One tyrosine on this target touches both helices of the binder, and the residue right after it in the chain is an aspartate: an aromatic ring and a negative charge, side by side. The target is a bulb-type lectin domain-containing protein known from a marine sediment metagenome. The binder is a minibinder of 70 residues.

Target sequence: MNNYQSDGRDVVAGENQSMYIAGNIFNSTKNAYDAMLYKFNSSGAMIWNTSWGGSLDDYAYAVDINPSSSNIYVVGRTASLGENESDDILILSYDYSGTLQWNITWGGTSWDVGYDVKYASNFIYIIGYSNSFSLSEDIIVLKYNSSGLSVV
Starting binder sequence: MTQDDRRLVNHIKLYGGFLRSMPRFIERLEKSGEADDQELLPIAQEAYAKNSRVFREAVAELERRIAAAQ

Structure prediction before any mutation:
Amino acid sequence: MNNYQSDGRDVVAGENQSMYIAGNIFNSTKNAYDAMLYKFNSSGAMIWNTSWGGSLDDYAYAVDINPSSSNIYVVGRTASLGENESDDILILSYDYSGTLQWNITWGGTSWDVGYDVKYASNFIYIIGYSNSFSLSEDIIVLKYNSSGLSVV
Amino acid sequence: MTQDDRRLVNHIKLYGGFLRSMPRFIERLEKSGEADDQELLPIAQEAYAKNSRVFREAVAELERRIAAAQ
Repeated sequence: MNNYQSDGRDVVAGENQSMYIAGNIFNSTKNAYDAMLYKFNSSGAMIWNTSWGGSLDDYAYAVDINPSSSNIYVVGRTASLGENESDDILILSYDYSGTLQWNITWGGTSWDVGYDVKYASNFIYIIGYSNSFSLSEDIIVLKYNSSGLSVV
Repeated sequence: MTQDDRRLVNHIKLYGGFLRSMPRFIERLEKSGEADDQELLPIAQEAYAKNSRVFREAVAELERRIAAAQ
């Protein structure tokens, strides 16, 4: 079985030489992918994992951390929260124990994908791609504070 | 074509759109005198490099699936 989409897509070093990995897993009951976040200790043993997803495909593509507030940010795309067959940018925040703190979607009526996330200068930056708004430039940059509020 | 093959093709298409647009976006940031754009520049460069590798892996996987169907 070829499961390219079920493997880790991004990794970031965490506290005490831990690692956080964003990935995806196929759920055969749903016939759909769920976004995954994994935590490993310095010896490579899994400490915990958590999934996020609805009835349709949900993907995680990138992960970064905010060590000041002990938050983990995961970005990707979701088909499960939209009304059409297009994906929206998915943004998730977890604490270091793997508990979801908030989730946000961003997008229009076509495809919107978050490809990378970076915490820098007290903000969460997301770089992605959108064809929902017929703009001359398809690169999307989103900026949020640690509480998940847009900072425009 | 299986549903999973369609997922891979769609994945490649979306990465392709992103990667085709990123060089012009980065060039605009490089030429900008704005502090916010200069802060964003290394973030954009990292995103481009990382996702270029992911795209190449996805294309290679599609090529493997086509070959296996022979």

That tyrosine is Tyr115 and the aspartate is Asp116. Around them, the target's strands offer more aromatic rings (Tyr33, Tyr61, Tyr125, Tyr129), a greasy patch (Ile127, Ile139, Val141) and scattered charges (Asp10, Asp57, Lys118). In the starting design, helix 1 of the binder lays Phe18, Met22 and Phe25 on the greasy patch, while its Arg7 pairs with target Asp57. Helix 2 adds Ile43 against Lys118, Tyr125 and Ile127, and Lys50 between Asp10 and Asp116.

Every structure and every outcome below is computed; nobody has measured this binding. Each candidate is built on the best design so far and compared with it.

Problem: Does aspartic acid 36 to glutamic acid cost us anything in predicted binding to the target?

Solution: No cost; predicted binding holds, and the starting design stays the reference. Asp36, on helix 2, has no steady contact with the target. Glu36, one carbon longer, forms a salt bridge with target Lys143. That one extra charge pair seems to add little.

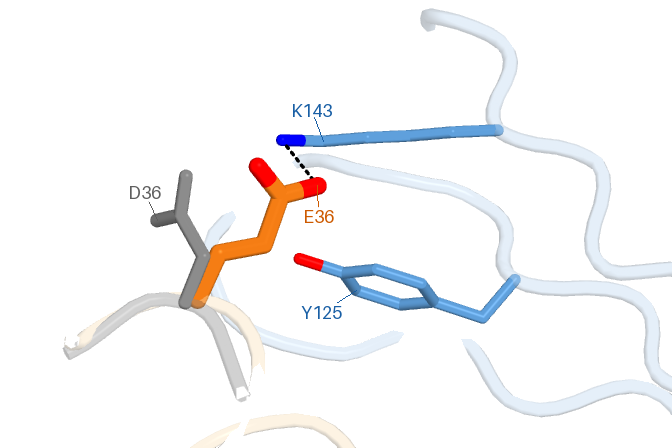
Aspartic acid 36 to glutamic acid, with the old side chain gray, the new one orange, and target residues Tyr125 and Lys143 blue. Dashes in these pictures mark polar contacts in a single prediction; a bond that most other predictions lack is treated as absent in the text.

Problem: Determine whether the phenylalanine 25 to isoleucine variant retains, exceeds, or falls short of the predicted binding of the best design so far.

Solution: It falls short, by prediction, and is set aside. On helix 1, Phe25 packs on both Ile139 and Val141 of the target; Ile25 keeps only Ile139. New polar contacts to target Asp138 appear, from binder Ser21 and Arg24, without making up the difference. The likely reason is size: the smaller side chain covers less of the greasy patch.

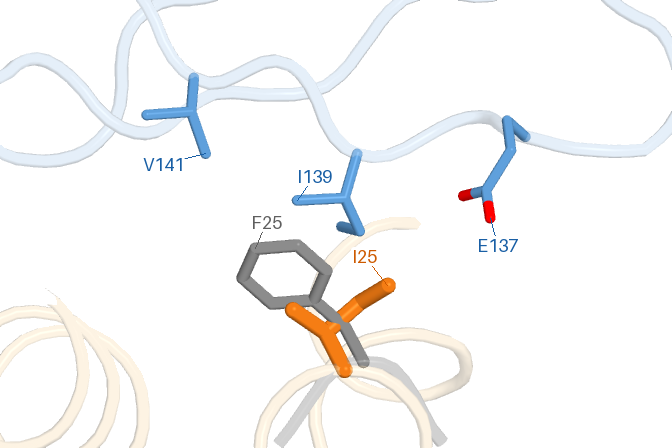
Phenylalanine 25 to isoleucine, near target residues Glu137, Ile139 and Val141.

Problem: Tell me plainly whether alanine 47 to histidine helps or harms the binder's predicted binding.

Solution: Neither, really; the predicted binding is about the same, and the reference doesn't change. Ala47, on helix 2, rests against target Asp116. His47 also reaches Tyr115 and hydrogen-bonds to Asp116. Meanwhile three hydrogen bonds from helix 1 disappear: Gln3 to Asn31, Asp4 to Tyr33 and His11 to Tyr61. Gains and losses may simply offset each other.

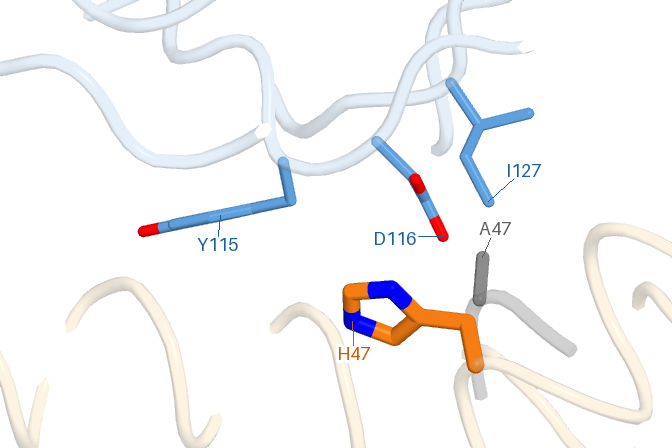
Alanine 47 to histidine, near target residues Tyr115, Asp116 and Ile127.

Problem: Imagine a version of this binder that differs from the best design so far only by aspartic acid 4 to proline, leucine 14 to valine and lysine 50 to tryptophan. How would its predicted affinity for the target compare?

Solution: Much lower affinity is predicted, so none of the three mutations is kept. Pro4 loses the hydrogen bond Asp4 made to target Tyr33. Val14 still packs on Val113 but no longer on Trp111. Trp50 still packs on Asp10, yet the salt bridges from Lys50 to Asp10 and Asp116 are gone. Swapping a positive charge for a neutral ring beside two aspartates probably hurts, though the three changes can't be separated here.

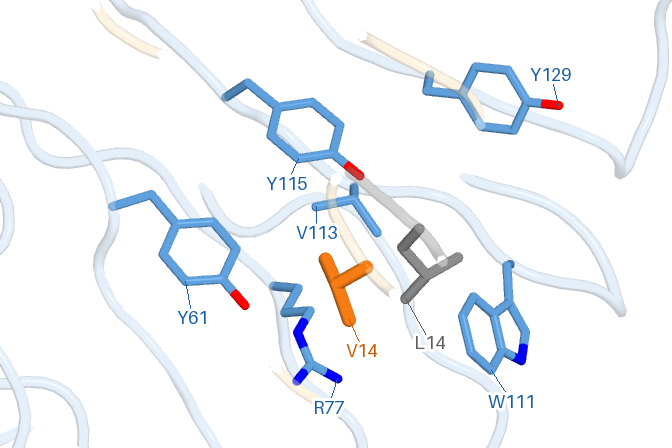
Leucine 14 to valine, near target residues Tyr61, Arg77, Trp111, Val113, Tyr115 and Tyr129.

Problem: Is the alanine 47 to isoleucine variant worth synthesizing if my goal is a binder predicted to hold the target more tightly?

Solution: Yes, likely worth it: the prediction improves, and this becomes the best design so far. Ile47 still packs on target Asp116 and now covers Ile127 too. Binder Asn51 picks up a hydrogen bond to Asp116, while hydrogen bonds from His11, Glu39 and the backbone of Leu14 are lost. The added greasy contact with Ile127 is a plausible source of the gain.

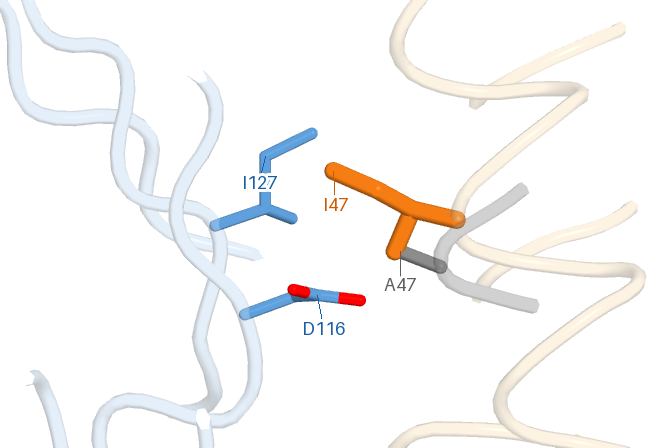
Alanine 47 to isoleucine, near target residues Asp116 and Ile127.

Problem: Could you please describe how the tyrosine 15 to leucine variant fares against the target compared with the best design so far?

Solution: It fares about equally, by prediction, and isn't carried forward. Tyr15, on helix 1, packs on target Tyr115 and hydrogen-bonds to it through its own backbone. Leu15 does both as well. The position seems to need a greasy surface more than it needs a ring or a hydroxyl.

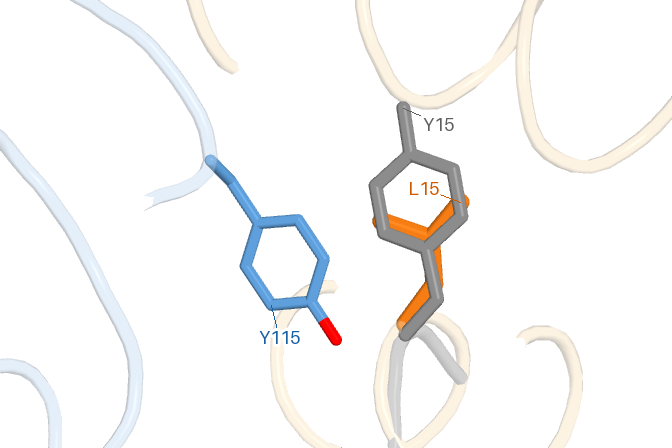
Tyrosine 15 to leucine, near target residue Tyr115.

Problem: Does the combination of phenylalanine 25 to leucine, isoleucine 43 to lysine and isoleucine 47 to glutamic acid cost us anything in predicted binding to the target?

Solution: Yes, a large loss of binding is predicted, and the reference stands. The model can't place this variant reliably on the target, so it has no new contacts to read. The old ones show what was at stake: Phe25 on Ile139 and Val141, Ile43 on Lys118 and Tyr125, Ile47 on Asp116 and Ile127. Putting Lys43 by a lysine and Glu47 by an aspartate sets like charges against each other, a likely but unproven part of the damage.

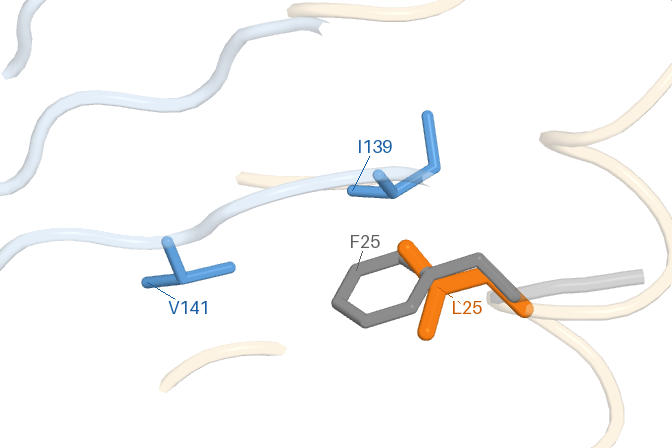
Phenylalanine 25 to leucine, laid onto the earlier design's pose, near target residues Ile139 and Val141.

Problem: Determine whether the aspartic acid 36 to glutamic acid variant, now tried with isoleucine at position 47, retains, exceeds, or falls short of the predicted binding of the best design so far.

Solution: It retains it, according to the prediction, and the reference is unchanged. Neither Asp36 nor Glu36 holds a steady contact with the target this time, so there is little for the mutation to alter.

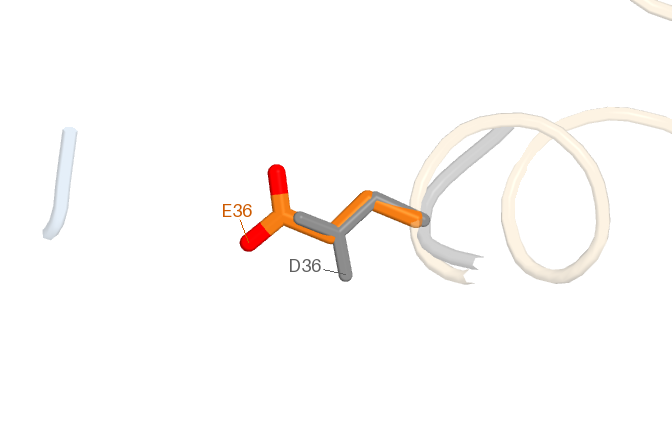
Aspartic acid 36 to glutamic acid, with no target residue close enough to be drawn.

Problem: Tell me plainly whether serine 21 to leucine helps or harms the binder's predicted binding.

Solution: Neither, as far as the prediction shows, and serine stays. Ser21, on helix 1, packs on target Ile139. Leu21 touches Tyr129 and Asp138 as well. The contacts don't explain why this wider reach brings no gain.

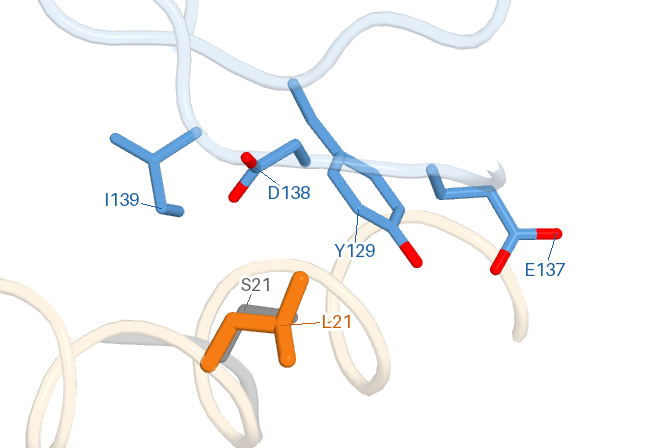
Serine 21 to leucine, near target residues Tyr129, Glu137, Asp138 and Ile139.

Problem: Imagine a version of this binder that differs from the best design so far only by histidine 11 to serine, isoleucine 47 to alanine and asparagine 51 to glutamine. How would its predicted affinity for the target compare?

Solution: Lower affinity is predicted, and all three mutations are dropped. Ser11 gives up His11's packing on target Tyr61 for a hydrogen bond to Arg77. Ala47 loses Ile127. Gln51 trades a hydrogen bond to Asp116 for one to the backbone of Tyr115. Less surface buried at positions 11 and 47 may be the cause, but the trio doesn't say which change matters.

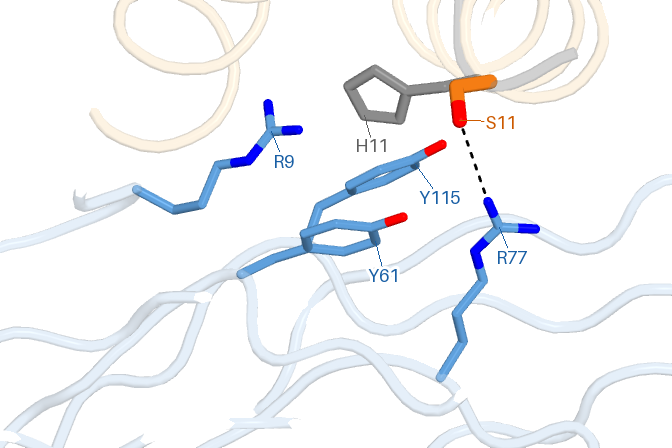
Histidine 11 to serine, near target residues Arg9, Tyr61, Arg77 and Tyr115.

Problem: Is the glutamic acid 46 to aspartic acid variant worth synthesizing if my goal is a stronger predicted grip on the target?

Solution: No, it probably binds much worse, and Glu46 is kept. On helix 2, Glu46 forms a salt bridge with target Lys118. Asp46 has the same charge but makes no steady contact. Being one carbon shorter, it probably can't reach the lysine.

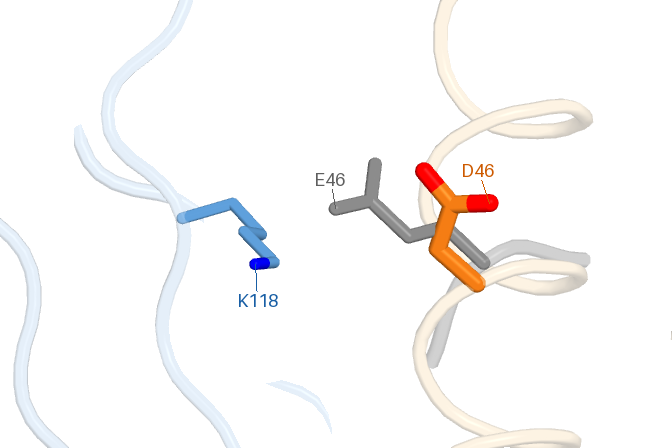
Glutamic acid 46 to aspartic acid, near target residue Lys118.

Problem: Could you please describe how the serine 21 to phenylalanine variant fares against the target compared with the best design so far?

Solution: It fares far worse in the prediction, and serine stays again. Phe21 packs on Tyr129 and Ile139, more than Ser21 touches. Elsewhere, though, Arg7 loses its hydrogen bond to the backbone of Asn31, and Tyr15 its backbone hydrogen bond to Tyr115. Leucine was tolerated here, so the ring may simply be too bulky.

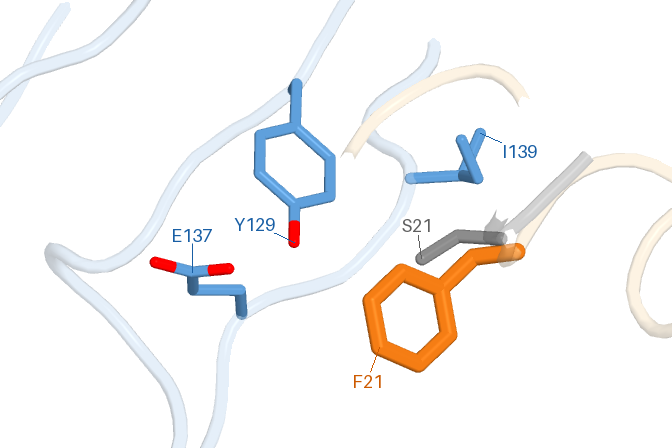
Serine 21 to phenylalanine, near target residues Tyr129, Glu137 and Ile139.

Problem: Does phenylalanine 18 to valine cost us anything in predicted binding to the target?

Solution: Yes, a great deal of binding is predicted to be lost, and Phe18 stays. This helix 1 residue packs on Tyr115, Ile127, Gly128, Tyr129 and Ile139 of the target. Val18 keeps only Tyr115. Valine is probably too small to fill the space the ring occupied.

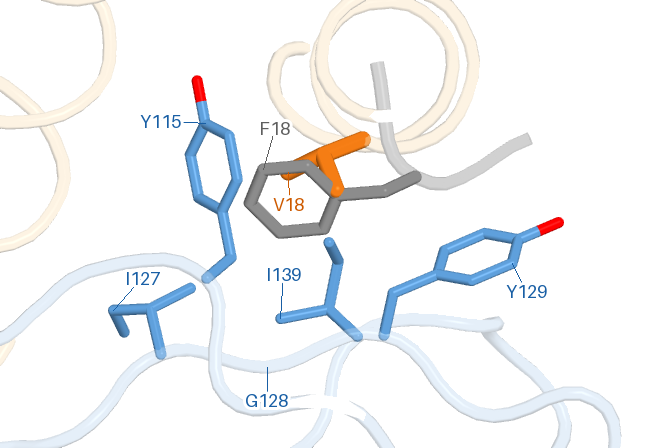
Phenylalanine 18 to valine, near target residues Tyr115, Ile127, Gly128, Tyr129 and Ile139.

Problem: Determine whether the variant with tyrosine 15 to leucine, glutamic acid 34 to alanine and isoleucine 47 to alanine retains, exceeds, or falls short of the predicted binding of the best design so far.

Solution: It exceeds it, by prediction, and all three mutations are carried forward. Leu15 keeps Tyr15's contacts with Tyr115. Position 34, in the loop between the helices, has no steady target contact before or after. Ala47 gives up Ile127, but binder Leu40 now packs there, and Glu39 gains a hydrogen bond to Ser121. Leucine 15 alone made no clear difference earlier, and the contacts don't settle where the gain comes from.

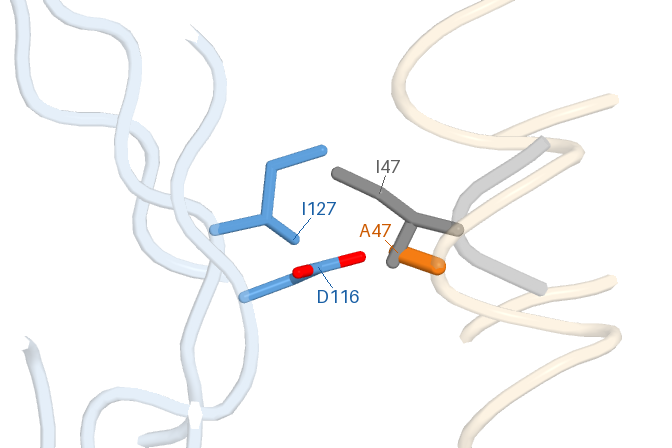
Isoleucine 47 to alanine, near target residues Asp116 and Ile127.

Problem: Tell me plainly whether asparagine 10 to leucine helps or harms the binder's predicted binding.

Solution: Neither; predicted binding is about the same, and asparagine stays. Asn10, on helix 1, only brushes target Arg77 and Trp111. Leu10 packs properly on Trp111, yet this extra greasy contact seems to be worth little.

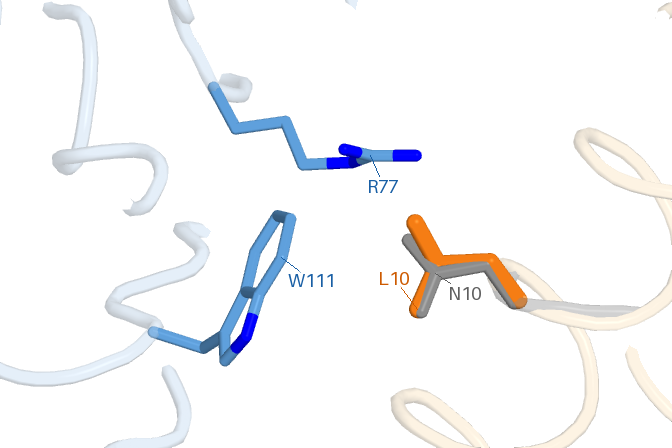
Asparagine 10 to leucine, near target residues Arg77 and Trp111.

Problem: Imagine a version of this binder that differs from the best design so far only by serine 21 to valine, phenylalanine 25 to asparagine and lysine 50 to glutamic acid. How would its predicted affinity for the target compare?

Solution: Far lower affinity is predicted, and the reference stands. Val21 loses a hydrogen bond to Asp138. Asn25 loses Val141. Glu50 gives up both salt bridges, to Asp10 and Asp116. A negative charge where two aspartates wait is a likely culprit, though the three mutations came together.

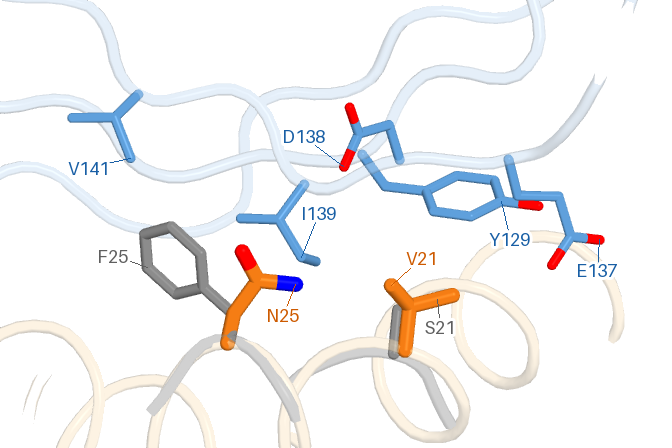
Serine 21 to valine and phenylalanine 25 to asparagine, near target residues Tyr129, Glu137, Asp138, Ile139 and Val141.

The best design overall is therefore the one carrying leucine 15 and alanine 34, with position 47 back to its original alanine. It is predicted to bind better than the starting design.

Final binder sequence: MTQDDRRLVNHIKLLGGFLRSMPRFIERLEKSGAADDQELLPIAQEAYAKNSRVFREAVAELERRIAAAQ

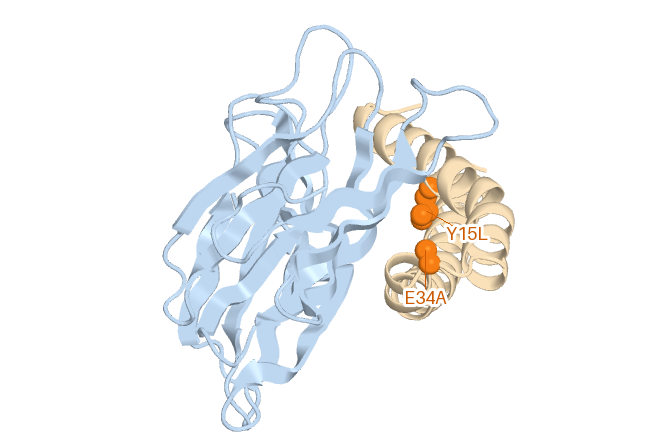
The whole final complex, target pale blue and binder pale orange, with the side chains that differ from the start as orange spheres.

What does this target want from a binder? The predictions favor large greasy side chains on helix 1 facing Tyr115, Ile127, Tyr129, Ile139 and Val141. Phenylalanine suits position 18, where valine did much worse, and position 25, where isoleucine did worse; leucine and asparagine at 25 appeared only in losing combinations. Position 15 accepts leucine as readily as tyrosine. Position 21 takes serine or leucine, but phenylalanine is best avoided.

On helix 2, the predictions favor matching each charge with its opposite. Glutamate at 46 suits Lys118, and aspartate is a poor substitute. Lysine at 50 suits Asp10 and Asp116; tryptophan and glutamate there both came with large predicted losses, though always alongside other changes. Position 47 is less settled: isoleucine improved the prediction on its own, yet alanine returned in the better final combination. Positions 10 and 36 seem to matter little. Above all, more contacts didn't reliably mean better predicted binding, so keep the side chains that already fit before reaching for new ones.